# Side-chain swaps in a minibinder against a Rhodobium protein

The target was a surface antigen domain-containing protein from Rhodobium: MTIRHHPFATALLVAASLGLAGCSGEPDEDDMEEALRRDPMMSRLAEVTANQPVPQGRETTAEAYLDSLSVNKSGCAEARGAPGYVCDFKMTIGTNRSNMRSDRPGKGRFFQADDGWTYQEMR

The starting design was an 87-residue helical minibinder: DDVNEELIFAIFAFMFELYFFMKEYGPEAVLNDEELQRIIREFIRLRRELVRNEDDEERVDELLDELEEVLRDLKEVLERKEREFER

Co-folded model of the target and the binder:
């Protein structure tokens, strides 16, 4: 019956638990993108943008705007007095196919929290 | 497809540029600047024209070209004002 037919699921859950090494290692660009997409300020910008008037049938979501975000990592150093890494980077929105790209430099601390990579802006 | 992508990114790029400028220099740096206000009004006008002309592909293409120019103008003006604030 179905109640005992998940040995792979059980093994995967145990392996995942045992494989939690914590927040080790420098974030890569994908990790930094994950953290920035979850940043409250970026999320709010995407939400405000999604509420702008557009032609019928061209509506999109805040998530779609955040998906256009990419990161170029300039470098990281271990944070002092806090977990994670302080990194310099460039955020870009848009794709290579878009004539309407935009980018800005950024700097902040990246660390792994329970819900994934997290970003804290620095001045 | 491609038209929708361009509009999506133009709106986000415009909002992105304004957001980070205001974050750094305050909203007064935009609200009290006639050059930036003119660009914002032009962006709003073009977006409204896109909604109004959505069924006219040739007109939409023209409006998207104008949007691209308005975004370019925004970036140039913001860069100049950033230099003025930081000298």
């Amino acid at each position: 019956m179905t109640i005992r037919h998940h040995p792979f699921a059980t093994a995967l859950l145990v392996a995942a638990s045992l494989g939690l090494a914590g927040c080790s290692g420098e974030p890569d660009e994908d990790d930094m993108e994950e953290a920035l997409r979850r940043d409250p300020m970026m999320s709010r910008l995407a939400e405000v943008t999604a509420n702008q008037p557009v032609p019928q049938g061209r509506e999109t979501t805040a998530e779609a705007y955040l998906d256009s975000l990419s990161v170029n990592k300039s470098g990281c150093a271990e944070a002092r007095g806090a977990p994670g890494y302080v990194c310099d980077f460039k955020m870009t929105i848009g794709t290579n196919r878009s004539n309407m790209r935009s980018d800005r430099p950024g700097k902040g601390r990246f660390f792994q929290a329970d819900d994934g990579w997290t970003y804290q802006e620095m001045r | 497809d491609d038209v929708n992508e361009e509009l999506i990114f133009a709106i986000f790029a415009f909002m992105f540029e304004l957001y980070f400028f205001m974050k750094e220099y305050g909203p007064e740096a935009v609200l009290n600047d006639e050059e930036l206000q003119r660009i914002i009004r032009e962006f709003i006008r073009l977006r409204r024209e896109l909604v109004r002309n959505e069924d006219d592909e040739e007109r939409v293409d023209e409006l998207l070209d104008e949007l691209e120019e308005v975004l370019r103008d925004l970036k140039e003006v913001l860069e100049r004002k950033e230099r003025e604030f930081e000298r």

The target's site combined helices (Met41 to Thr49, Ala64 to Ser68), strands (Met91, Ile93, Ser102, Arg104, Glu121) and loops (Gln52 to Thr60, Thr95 to Arg101). The binder's first helix lay across it, flanked by the third and fourth.

All structures and binding effects described here were computed, not measured. Each mutant was built on, and compared with, the best design so far, called the incumbent.

## V3I and E54Y

In terms of predicted binding, V3I with E54Y left the binder on par with the incumbent. Ile3 only grazed the target's Arg58, where valine had rested. Tyr54 kept glutamate's contact with target Pro55 but lost its hydrogen bond to the Gln56 backbone. Neither swap was kept.

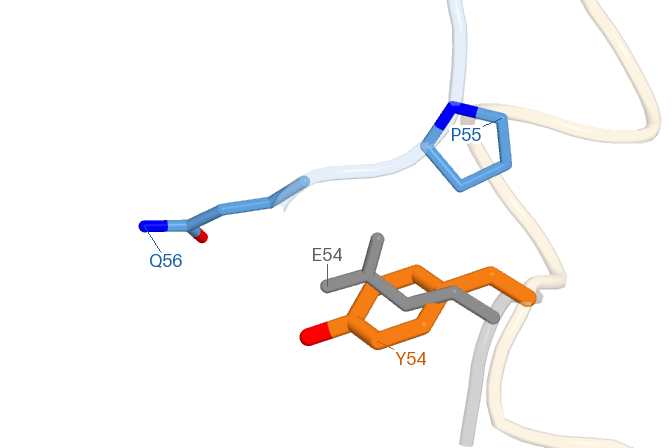
E54Y beside target Pro55 and Gln56, with the old side chain gray, the new one orange and target residues blue. The close-ups each come from a single predicted structure, whose polar contacts are dashed; only those that persist from model to model count as bonds in the text.

## V3E and F12S

V3E with F12S weakened predicted binding, and both were dropped. The binder's Phe12 had nestled among the target's Leu45, Thr49, Tyr65 and Ile93; small, polar serine reached only Tyr65. Glu3 made a backbone hydrogen bond to target Arg58, but this plausibly could not repay the lost hydrophobic contact.

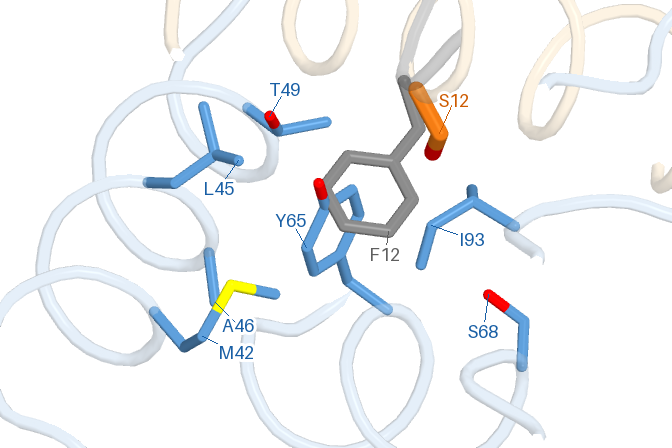
F12S among target Leu45, Thr49, Tyr65 and Ile93.

## F16I and V51A

Carrying F16I and V51A, the binder formed a weaker modelled interaction than the incumbent, which stayed. Phe16 had spanned the target's Met42, Leu45, Ile93 and Ser102 to Arg104, whereas isoleucine touched only Met42. Ala51 largely gave up valine's hold on target Val54 and Pro55. Both swaps removed nonpolar surface, so either could have been responsible.

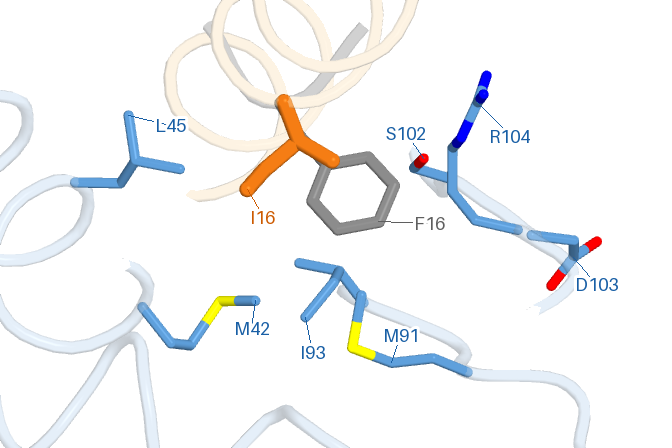
F16I near target Met42, Leu45, Ile93 and Arg104.

## L7Y and L64M

The L7Y and L64M mutant was predicted to bind about as well as the incumbent and was set aside. Tyr7 lay against the target's Val54 and Pro55, as leucine had, but no longer reached Arg58. Met64, like the leucine before it, merely brushed target Met100.

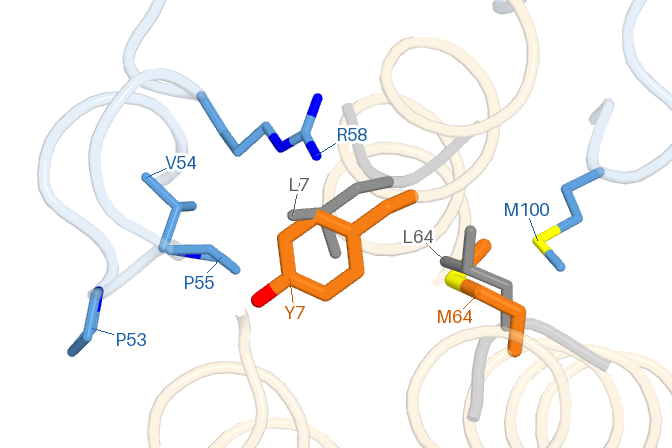
L7Y and L64M with target Val54, Pro55, Arg58 and Met100.

## F9Q

Taking on F9Q brought a predicted loss of binding, so Phe9 stayed. Its ring had covered the target's Ser68, Gly94, Thr95 and Ser98. Glutamine touched Gly94 and hydrogen-bonded to the Thr95 backbone, apparently a poor trade for a broad aromatic face.

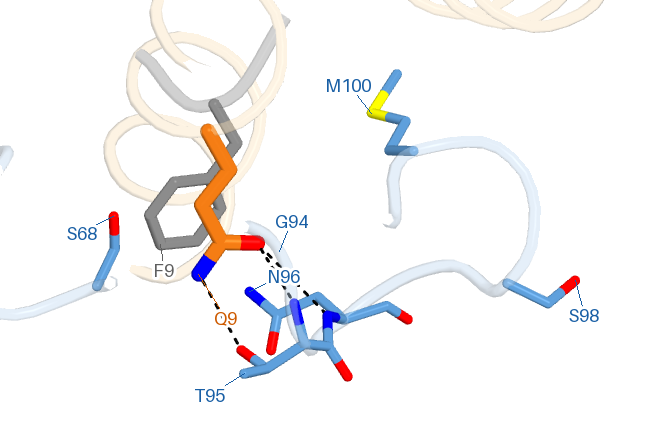
F9Q beside target Ser68, Gly94, Thr95 and Ser98.

## V3P and F12L

V3P with F12L lowered predicted affinity, and the pair was discarded. Pro3 lost touch with the target's Arg58. Leu12 retained target Thr49, Tyr65 and Ile93 but missed Leu45. Leucine may have underfilled the pocket, though proline could also have disturbed the start of the helix.

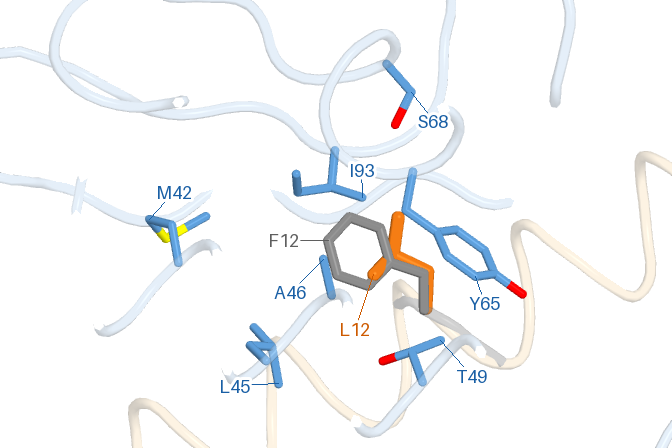
F12L among target Leu45, Thr49, Tyr65 and Ile93.

## L7F

L7F presumably made the binder superior to the incumbent in predicted binding, and it was carried forward. Phe7 kept the target's Val54 and Pro55 while releasing Arg58, and the binder's Ile8 and Phe9 made new contacts with target Tyr65. The ring may have seated the helix better. Tyrosine had made similar contacts without a gain, however, so contacts alone did not explain the result.

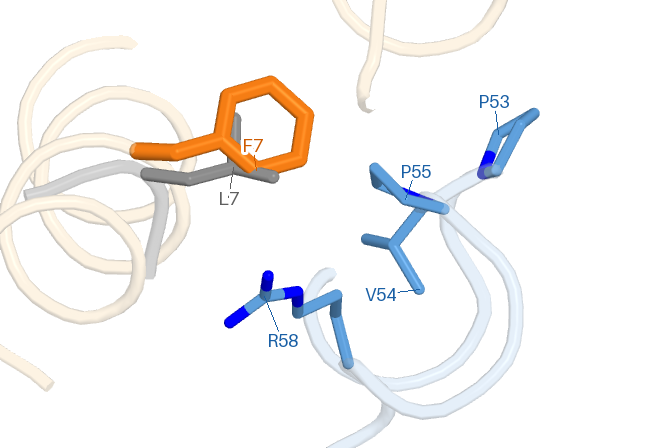
L7F beside target Val54, Pro55 and Arg58.

## E5M and F9V

E5M with F9V reduced computed binding, and neither was adopted. Uncharged Met5 forfeited glutamate's salt bridge to the target's Arg97. Val9 left target Tyr65, Ser68 and Thr95, touching Ile93, Gly94 and Met100 instead. This fitted a preference for a ring at binder position 9, though the lost charge may have contributed.

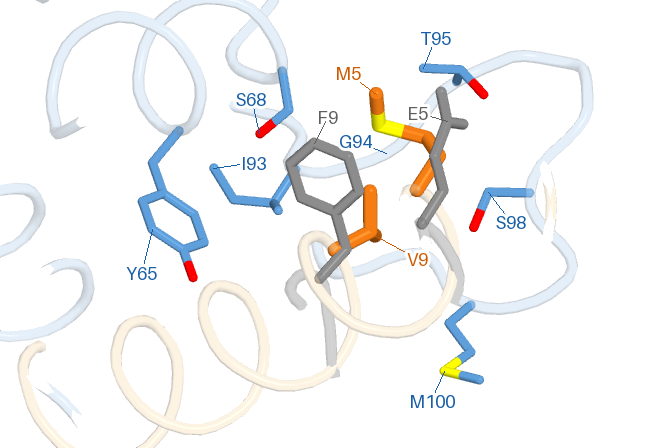
F9V and E5M with target Tyr65, Ser68, Ile93 and Thr95.

## Y19M and L50V

With Y19M and L50V, the modelled interaction was stronger than the incumbent's, and both swaps were kept. Met19 met the same target residues as tyrosine, Met41 and Leu45; its flexible, nonpolar chain may have fitted them more comfortably. Val50 just reached target Pro55, and the binder's Glu54 regained a hydrogen bond to the target's Gln56 backbone. These small changes singled out neither swap.

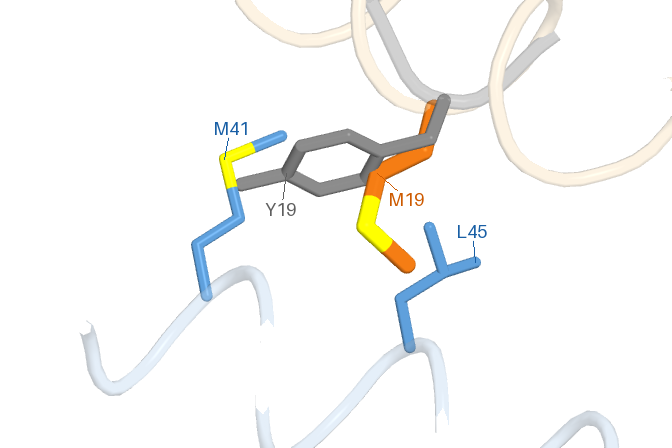
Y19M against target Met41 and Leu45.

## M15N and L71F

The M15N and L71F mutant was expected to bind better and became the incumbent. Met15 had only skimmed the target, whereas asparagine touched its Leu45 and hydrogen-bonded to Thr49 and Gln52, polar partners well suited to an amide. Phe71 extended leucine's contact with target Met100 to Arg101. Either swap, or both, could have helped.

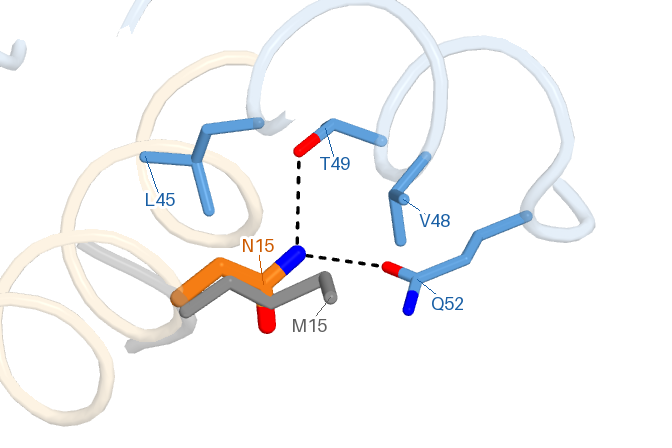
M15N near target Leu45, Thr49 and Gln52.

## E5S and V51F

Adding E5S and V51F resulted in a loss of predicted binding, so the incumbent stood. Ser5 gave up glutamate's contact with the target's Thr95 and its salt bridge to Arg97. Phe51 added target Pro55 to Pro53 and Val54, but the binder's Phe7 lost that valine. Missing charge and crowding were both plausible causes.

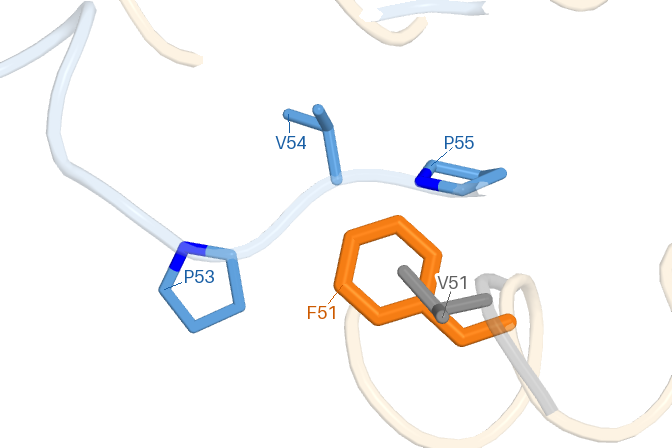
V51F against target Pro53, Val54 and Pro55.

## F16A and L64I

F16A with L64I left predicted affinity about as it was, and neither was retained. Of phenylalanine's broad footprint, Ala16 kept only the target's Ile93, while position 64 still scarcely met target Met100. The binder's Phe20, however, picked up target Met42, Met91 and Ile93, perhaps compensating. No such takeover had accompanied F16I, suggesting that covering this patch mattered more than which residue did so.

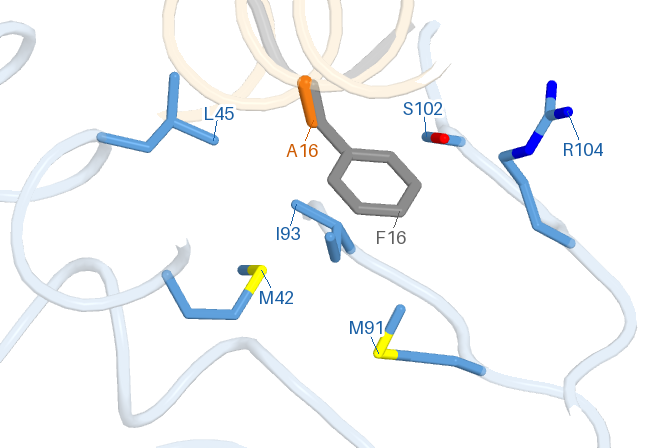
F16A near target Met42, Leu45, Met91 and Ile93.

## D2Y and E68A

For predicted binding, D2Y with E68A put the binder level with the incumbent, which remained. Tyr2 lost aspartate's salt bridge to the target's Arg97. Ala68 still touched target Met100 but lost glutamate's hydrogen bond to Asn99. These polar links seemed dispensable, perhaps because water competes well at an interface's edge.

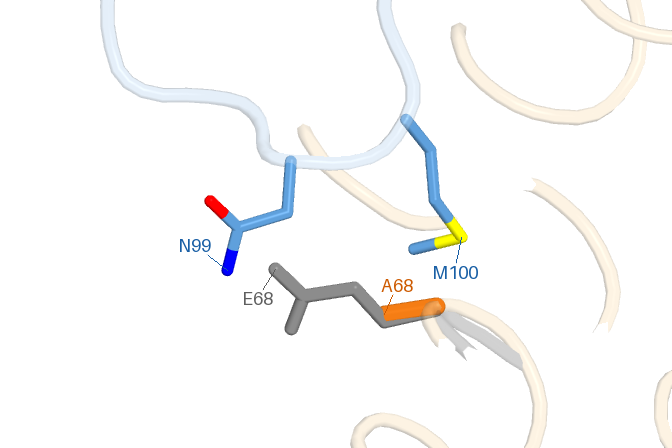
E68A beside target Asn99 and Met100.

## M19Y, K23R and E68F

M19Y, K23R and E68F together greatly weakened predicted binding and were rejected. Tyr19 contacted the target's Met41 and Leu45, as methionine had. Arg23 preserved lysine's salt bridge to target Glu121, but lost Met41 and brought its positive charge close to target Arg123. Phe68 lay against target Asn99 and Met100 without a hydrogen bond. Repulsion was a plausible contributor, though no swap was isolated.

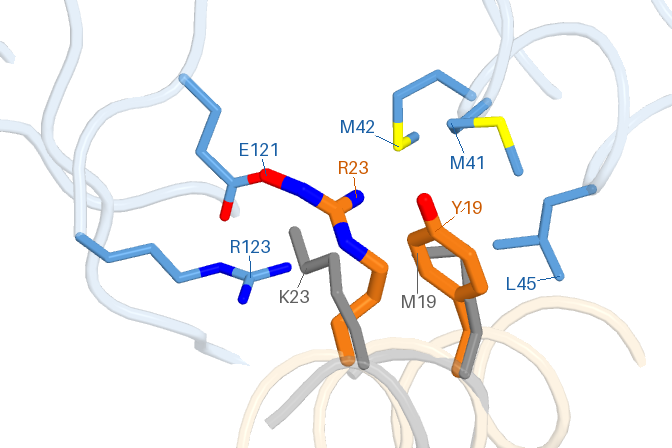
K23R and M19Y with target Met41, Leu45, Glu121 and Arg123.

## F12L

Carrying F12L alone, the binder formed a far weaker predicted interaction than the incumbent, so Phe12 stayed. Leucine still reached the target's Leu45, Thr49, Tyr65 and Ile93, losing only Ala46, while the binder's Ala13 and Asn15 lost some neighboring contact. Such modest changes understated the penalty. The pocket apparently needed the ring's size and flat shape as well as its hydrophobicity.

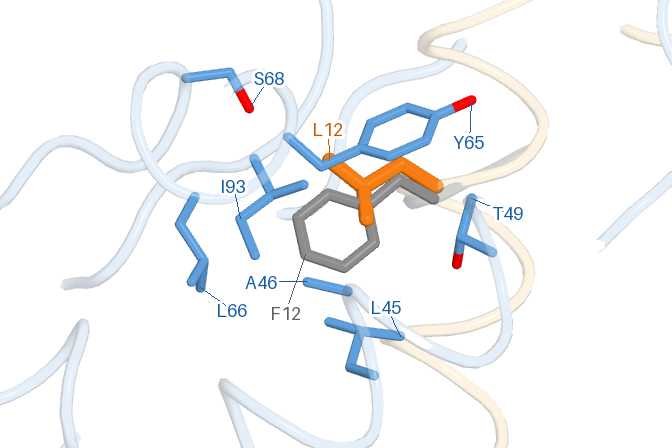
F12L among target Leu45, Ala46, Thr49, Tyr65 and Ile93.

## F71R

The F71R mutant was predicted to bind worse and was dropped. Phenylalanine had leaned on the target's Met100 and Arg101; arginine instead hydrogen-bonded to the Arg101 backbone. As with F9Q, a backbone hydrogen bond seemed unable to replace nonpolar contact.

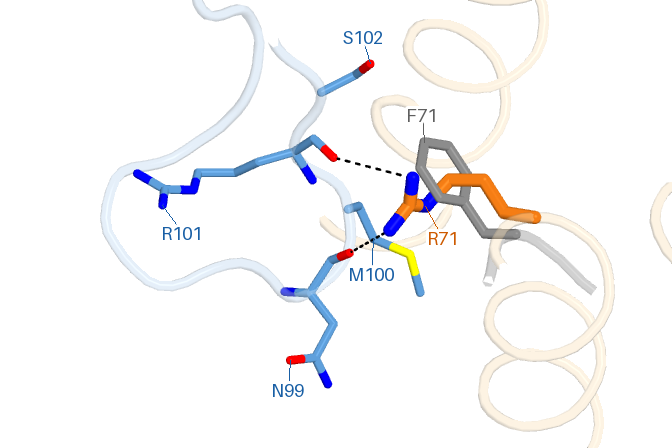
F71R beside target Met100 and Arg101.

## N4F, I8N and A10G

Taking on N4F, I8N and A10G improved predicted binding, and all three were kept. Phe4 added the target's Pro55 to asparagine's contact with Arg58. Asn8 maintained isoleucine's contacts with target Thr60 and Tyr65 and hydrogen-bonded to Thr60 and the Arg58 backbone. Gly10 nearly withdrew from target Met100, and the binder's Phe7 left target Val54 and Pro55. The new ring and amide plausibly suited this partly polar loop, but the credit could not be divided.

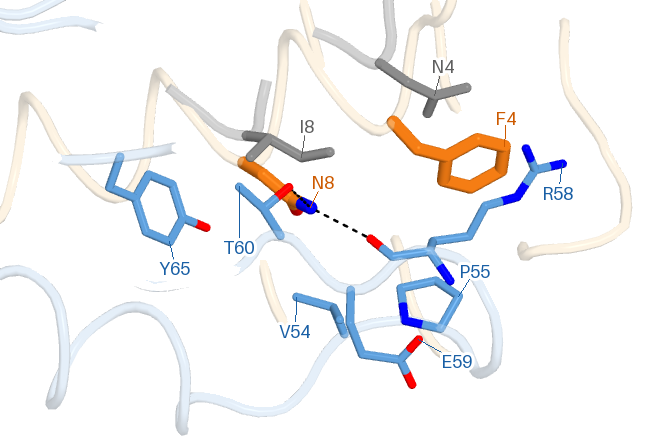
I8N and N4F near target Pro55, Arg58, Thr60 and Tyr65.

## What this target wants from a binder

The best design overall combined N4F, L7F, I8N, A10G, M15N, Y19M, L50V and L71F: DDVFEEFNFGIFAFNFELMFFMKEYGPEAVLNDEELQRIIREFIRLRREVVRNEDDEERVDELLDELEEVFRDLKEVLERKEREFER

It was predicted to bind far better than the starting design, with a confidently modelled interface.

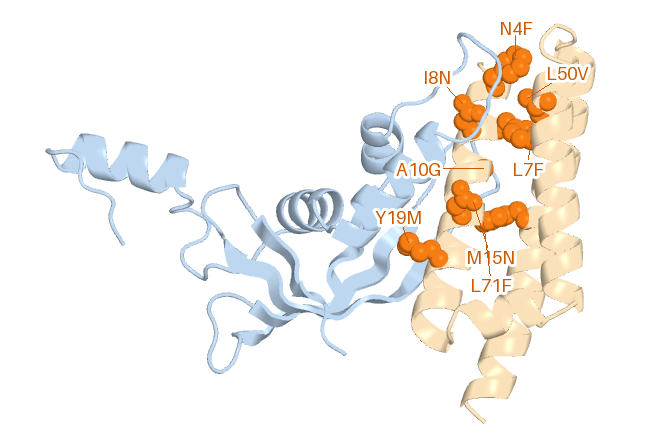
The final complex, with the target pale blue, the binder pale orange and side chains that differ from the start as orange spheres.

The predictions favored phenylalanine at binder position 12, in the pocket around the target's Leu45, Tyr65 and Ile93, and at positions 9 and 71, against target Tyr65 and Met100 respectively. Single swaps supported all three. Phe7 also helped when introduced, although its direct contacts later faded. The patch around target Met42 and Ile93 appeared to need nonpolar cover from binder Phe16 or Phe20.

On evidence from combined swaps only, the predictions also favored asparagines at binder positions 8 and 15 for hydrogen bonding, nonpolar Phe4, Met19 and Val51, and charged Glu5 and Lys23.

They argued against smaller or polar replacements for the rings at 9, 12 and 71 and, more tentatively, against bringing positive charge near the target's Arg123. Hydrogen bonds looked most useful where they added to close side-chain contact without replacing it.